# Substitutions in a nanobody designed against a YbjN domain-containing protein

The target was a YbjN domain-containing protein from Actinomycetes, possibly a single domain of it.

Target sequence: MATWADLKSYARSNYKISDEQQDLIKLVFETGNLRSQAVLLCHVTLADADEDWVQIESPFGELNSVNLVQALREVGNTLCGGVSVVGDMVTFRHAVPLLNLNINEFERPLALVTSTADRLEHLLTGADRY

Starting nanobody, numbered sequentially like the target: QVQLVESGGGPVEAGGSLRLSCAASGRTSDVIFMAWFRQAPGKEREFLSVLDLVEGLRSIADSVKGRFTMSRDPAKITVYLQMNGLKPEDTAVYYCAASDDDNWYRARLEDGYDDWGQGTQVTVSS

A model of the two together, with the target as the first chain:
């Protein structure tokens, strides 16, 4: 993969898409025991370097209802990604550059973001809304 | 509240270039996003480009990618829209917008912005 268009084409062939816009794809993953997790693929450009990246991001709770200190402690053992706040949502996020991106360099972080966000949602909220 | 003043519009021949400016004043320290939109006669307002002033992220609409470039003055809250290869279909009122919301997913949406300029007219003749 080398472009956002390449990644979109790959995603249409390999994942369940629930929403698609010019710079955004929303994926839905089945995570076992009738649970599912939404993951957002967001095309962004790092303006100073003119570099295209994909943010792989999954919300796991609302800002006003999630224990942020607990969330931060729970992700302290993850290989990649981190906790972010976007609007009123708490998310688990990782980003990779698109130039010369191999499939495993996309799929491995995607799997980690998906599983980590699902785990955090279950642990911290007990719901499956994301 | 942020006041936004666009400038640099006007008539231009097809194939030409213009550089629009948007100067922000007022409560500018809270501004996260600044964006350009346009509205052609009889059409809805169209997203063109956005810059996240904190994270340095940029997005640009496919319809103008390669021809339009958004930039900022690092010393002040002023953003620019460099427009090259202008076509008659680019004729519109161009608007600057600002938001203190940090939600990138709303940054391409008209209703993601609370503060708007009055607009500057760009007219591209053939």
């Amino acid at each position: 993969m080398a472009t956002w268009a390449d990644l979109k084409s790959y995603a249409r062939s390999n994942y369940k898409i629930s929403d698609e816009q010019q710079d955004l794809i929303k994926l839905v993953f089945e995570t076992g025991n009738l649970r599912s997790q939404a993951v957002l693929l967001c095309h962004v450009t790092l303006a100073d370097a003119d570099e295209d990246w994909v943010q792989i991001e999954s919300p796991f709770g609302e800002l006003n209802s999630v224990n942020l200190v607990q969330a931060l402690r729970e992700v302290g053992n993850t290989l990649c990604g981190g906790v972010s706040v976007v609007g009123d949502m708490v998310t688990f996020r990782h980003a990779v550059p698109l130039l010369n991106l191999n499939i495993n360099e996309f799929e491995r972080p995607l799997a980690l973001v998906t599983s980590t966000a699902d785990r955090l949602e279950h642990l911290l909220t007990g719901a499956d809304r994301y | 509240q942020v006041q936004l003043v666009e400038s640099g519009g006007g008539p231009v021949e097809a194939g030409g270039s213009l550089r629009l400016s948007c100067a922000a004043s007022g409560r500018t320290s809270d501004v996260i996003f600044m964006a350009w939109f346009r509205q052609a006669p009889g059409k809805e307002r169209e997203f063109l480009s956005v810059l996240d002033l904190v994270e340095g992220l940029r997005s640009i609409a496919d319809s103008v990618k390669g021809r339009f470039t958004m930039s900022r003055d690092p010393a002040k809250i002023t953003v620019y829209l460099q427009m090259n290869g202008l076509k008659p279909e680019d004729t519109a009122v161009y608007y600057c917008a600002a938001s203190d919301d940090d939600n990138w997913y709303r940054a391409r949406l008209e209703d993601g912005y609370d503060d708007w300029g009055q607009g500057t007219q760009v007219t591209v003749s053939s």

All structures and binding outcomes described here are computed predictions, with no experimental measurement behind them.

1. The first variant carried L57V, and its predicted affinity was worse than that of the starting design, which remained the reference. In CDR2 of the binder, L57 had packed against V44 on a target strand. With valine, the complex could not be modelled with confidence. Valine is also hydrophobic but is shorter and branches nearer the backbone, so leucine's reach probably mattered.

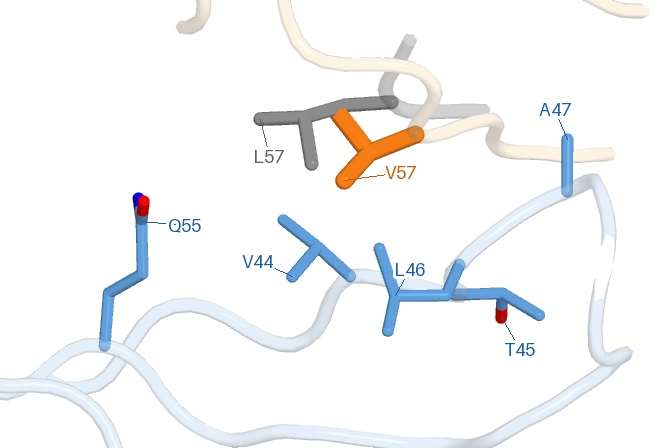
L57V beside target residues V44, T45, L46, A47 and Q55, with the old side chain in gray, the new one in orange and the target's residues in blue. These views use one predicted model apiece and draw its polar contacts as dashes; only those that persist from model to model count as bonds in the text.

2. With D30G, the predicted affinity fell, and the substitution was dropped. D30, in CDR1, had made no consistent contact with the target, and the variant yielded no reliable pose. The contacts do not explain the loss, although glycine may have made the loop too flexible.

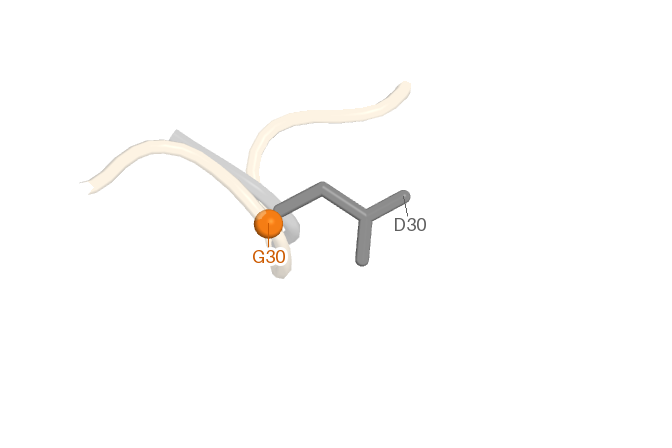
D30G, with no target residue near enough to be drawn.

3. When Y105A was made, predicted binding went down sharply, and tyrosine was kept. This CDR3 residue had packed against target L24, L40, C42, E57 and V86 and formed a hydrogen bond with E57. The alanine variant had no dependable pose. A methyl group can neither cover this largely hydrophobic patch nor hydrogen-bond to the glutamate, which suggested that tyrosine served as an anchor.

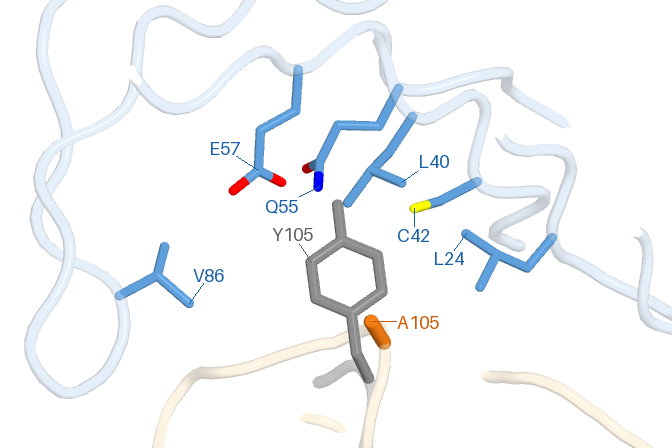
Y105A with target residues L24, L40, C42, Q55, E57 and V86.

4. For E55A, the predicted affinity improved greatly, and this variant became the reference. The CDR2 glutamate had only grazed target L46, and alanine made no steady contact, so no new interaction accounted for the gain. Removing a long, charged side chain may have eased crowding or repulsion near the target's acidic residues, such as D50.

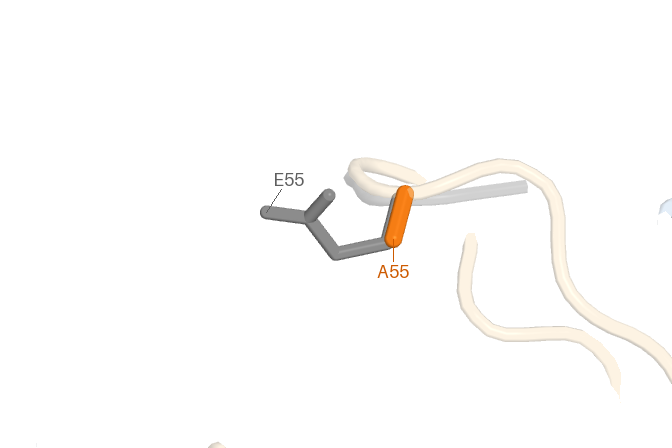
E55A, with no target residue within drawing range.

5. With A55I, the predicted affinity fell steeply, so alanine stayed. A55 had no lasting contact with the target, and the isoleucine variant could not be placed confidently. Since isoleucine is also uncharged, neutrality alone was evidently insufficient. Alanine's advantage over both glutamate and isoleucine pointed to a preference for a small residue, perhaps to accommodate the CDR2 turn.

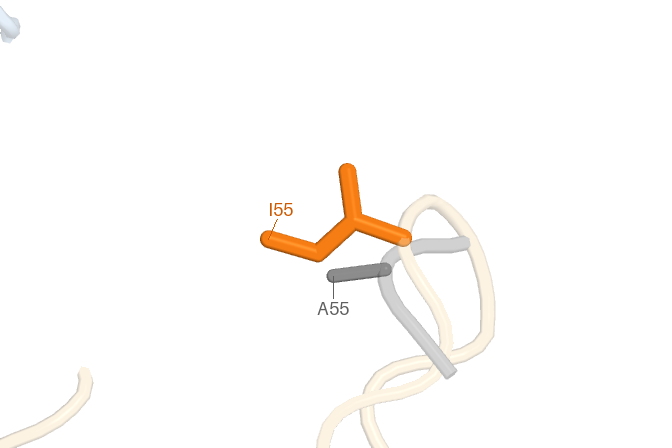
A55I, shown without target residues because none lies close enough.

6. When L51Y was introduced, predicted binding stayed about level, and the reference was unchanged. L51, in CDR2, had made only marginal contact with A47 in a target helix. The larger tyrosine packed against that alanine, and binder R58 gained packing on target T45. The position thus seemed to have room for a ring, but the added contact brought no clear benefit.

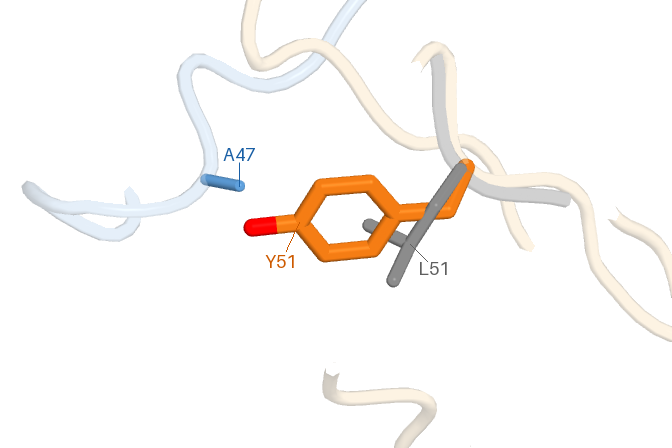
L51Y next to target residue A47.

7. The next variant carried G56Y; its predicted affinity worsened, and it was set aside. The backbone of G56, in CDR2, had formed a hydrogen bond with the backbone of target A47, and tyrosine preserved that bond. The contacts therefore left the decline unexplained. Glycine adopts backbone angles that are costly for other residues, so tyrosine may have strained the loop.

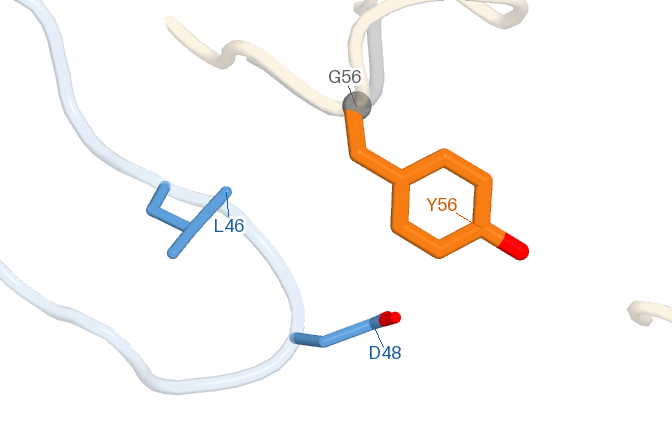
G56Y with target residues L46 and D48.

8. With W104K, the predicted affinity rose, and the substitution joined E55A in the reference. The CDR3 tryptophan had packed against target V44. Lysine instead formed a hydrogen bond with target Q55 and a salt bridge with target E57, though it also approached the like charge of target R93. Elsewhere, binder S59 lost its hydrogen bond to target D23, and Y105 no longer packed on E57. The new polar interactions apparently outweighed these costs, as a long, flexible cation suits a glutamine and glutamate lying together on the strand surface.

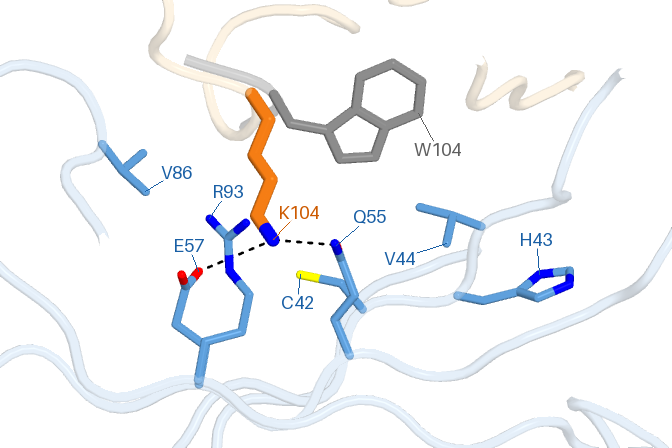
W104K among target residues C42, H43, V44, Q55, E57, V86 and R93.

9. When N103G was made, predicted binding dropped markedly, and asparagine was retained. N103, in CDR3, had rested against target V86, whereas glycine made no persistent contact. Binder Y105 and R108 picked up packing on target E57 and Q22, respectively, without making good the loss. Besides removing a contact, glycine may have loosened the backbone that presents K104 and Y105.

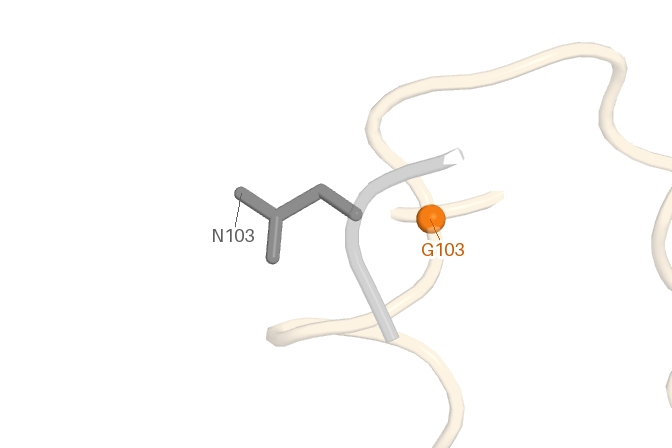
N103G, with the old binder laid onto the new pose and no target residue near enough to be drawn.

10. For D101S, the predicted affinity improved, giving a reference with E55A/D101S/W104K. Neither residue at this CDR3 position contacted the target consistently, and binder N103 lost its packing on target V86, so the contacts offered no explanation. Removing a negative charge may have helped against an acidic target, or serine may have suited the loop better. The result also suggested that the V86 contact alone did not account for the value of N103.

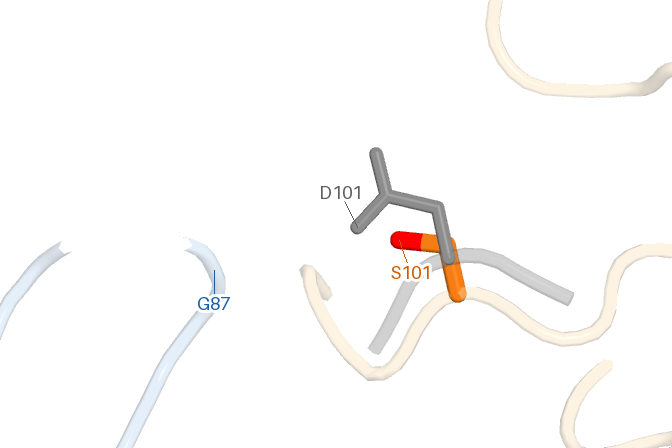
D101S near target residue G87.

11. With F33L, the predicted affinity fell substantially, and the variant was discarded. Neither side chain at this CDR1 position had a steady target contact, yet the interface rearranged. Binder K104 lost its bonds to target Q55 and E57 and packed on C42 instead. Binder D102 exchanged its hydrogen bond to the target G87 backbone for a salt bridge with R93, and binder S59 bonded to the backbone of target H43. The phenylalanine ring may therefore have supported CDR3 in its favorable position.

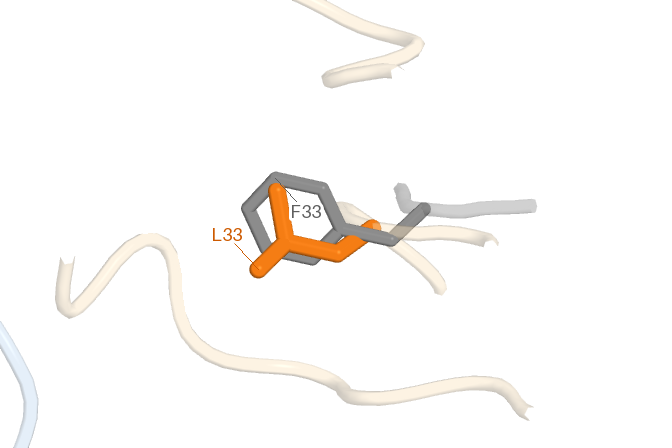
F33L, with no target residue close enough to appear.

12. When D111E was introduced, predicted binding held roughly steady, and the reference kept aspartate. Neither acid at this CDR3 position engaged the target consistently, although binder N103 regained its packing on target V86. Lengthening a side chain outside the contact surface, while preserving its charge, appeared to matter little.

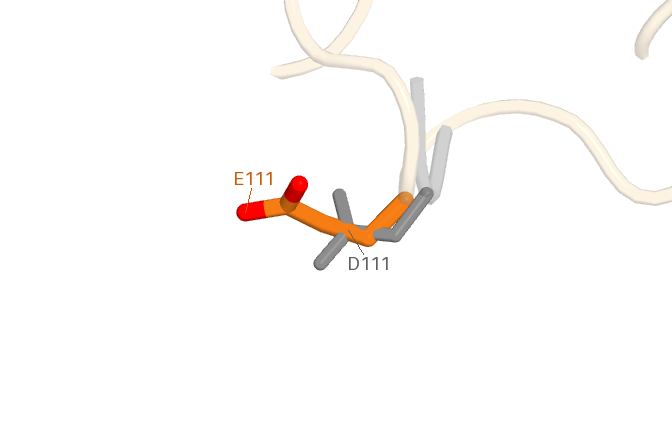
D111E, with no target residue in drawing range.

13. For K104S, the predicted affinity worsened considerably, so lysine remained. Serine gave up the hydrogen bond to target Q55 and the salt bridge to E57, and merely brushed V86 and R93. The neighboring binder residue Y105 also lost its packing on target L24, C42 and M89. Removing the like charge near R93 evidently did not compensate. Tryptophan had offered packing here and lysine a favorable charge, whereas serine was probably too short to engage the surface or help seat Y105.

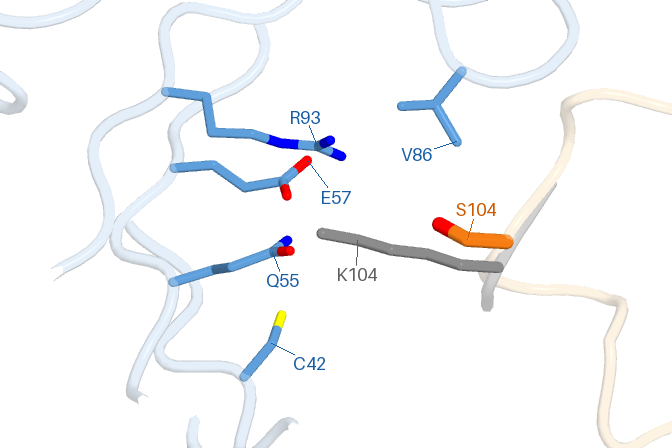
K104S with target residues C42, Q55, E57, V86 and R93.

14. With Y105L, the predicted affinity fell sharply, and the substitution was rejected. In the reference, Y105 lay against target L24, L40, C42, V86 and M89 while hydrogen-bonding to E57. No trustworthy pose emerged for leucine. A sizeable hydrophobic side chain was thus apparently insufficient without the flat ring, the hydroxyl or both.

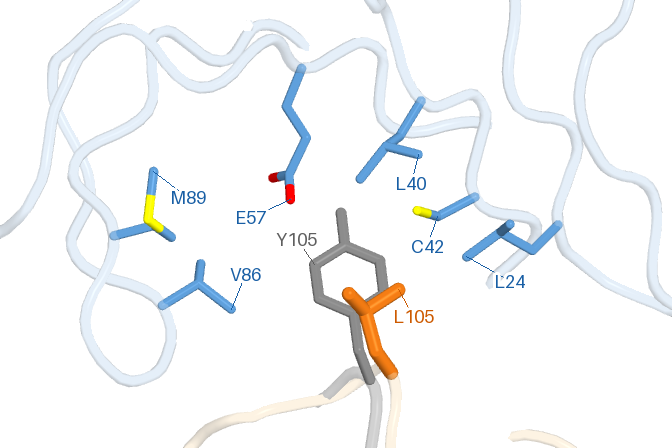
Y105L among target residues L24, L40, C42, E57, V86 and M89.

15. When R58H was made, predicted binding went down, and arginine was kept. In CDR2, R58 had formed a backbone hydrogen bond with target T45, packed on A47 and made a salt bridge with D50. Histidine preserved the backbone bond and packed on both T45 and A47, but the salt bridge disappeared. Binder N103 gained contact with target V86, while Y105 lost contact with target M89. The missing ion pair was the likeliest cause, since histidine is shorter and mostly uncharged at neutral pH.

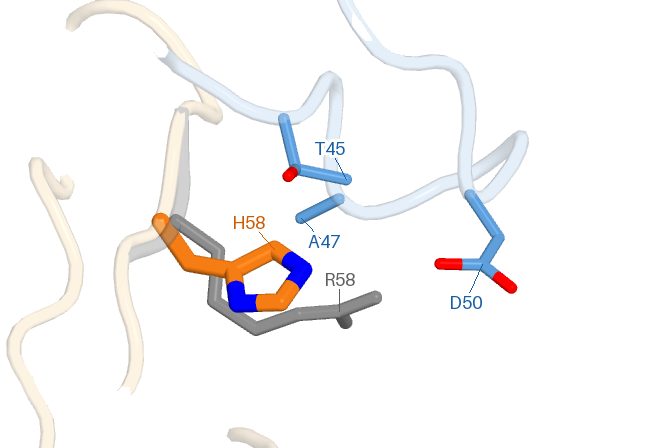
R58H with target residues T45, A47 and D50.

16. For Y105V, the predicted affinity was much worse, and the reference stood. Tyrosine had covered the target's hydrophobic patch and bonded to E57, whereas the valine variant could not be positioned with confidence. Valine is short, branched and unable to form a side-chain hydrogen bond. Together with alanine and leucine, it indicated that aliphatic residues fit this site poorly, although these variants did not separate the role of the ring from that of the hydroxyl.

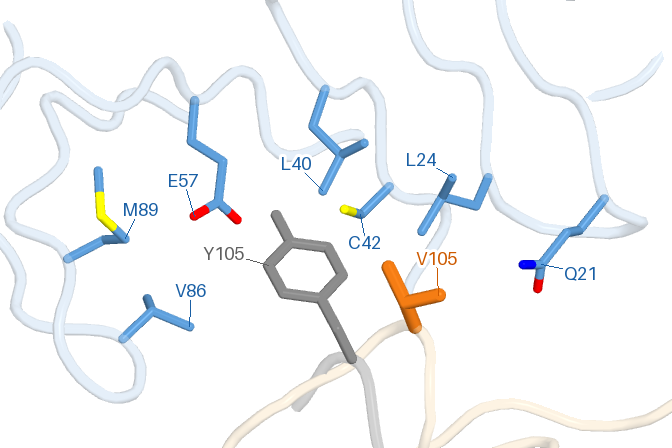
Y105V with target residues Q21, L24, L40, C42, E57, V86 and M89.

The best design overall carried E55A/D101S/W104K. Its interface was modelled with confidence, and its predicted binding was far better than that of the starting nanobody.

Final sequence: QVQLVESGGGPVEAGGSLRLSCAASGRTSDVIFMAWFRQAPGKEREFLSVLDLVAGLRSIADSVKGRFTMSRDPAKITVYLQMNGLKPEDTAVYYCAASDSDNKYRARLEDGYDDWGQGTQVTVSS

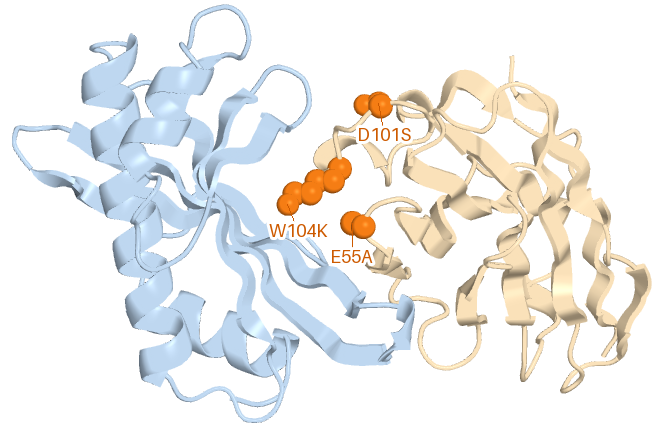
The whole final complex, with the target in pale blue, the binder in pale orange and the side chains that differ from the start as orange spheres.

The predictions favored a binder that engaged this target through both CDR3 and CDR2. In CDR3, they called for tyrosine at 105, to cover target L24, L40, C42, V86 and M89 and bond to E57, and a long, positive side chain at 104 to reach Q55 and E57. Beside these, binder D102 and N103 met target G87. In CDR2, they favored glycine at 56, leucine at 57 against target V44 and L46, and arginine at 58 to pair with target D50, with the backbones of 56 and 58 bonded to A47 and T45. Binder framework residues I60 and D62, together with R108 in CDR3, held the target's Q22–D23 loop, but their importance was not tested.

Away from direct contact, the predictions favored a small residue at binder position 55, serine over aspartate at 101, and retention of D30 and F33, while L51Y and D111E made little difference. They argued against aliphatic replacements for Y105, shorter side chains at 57, 58 and 104, bulk at 55 or 56, and glycine at 30 or 103.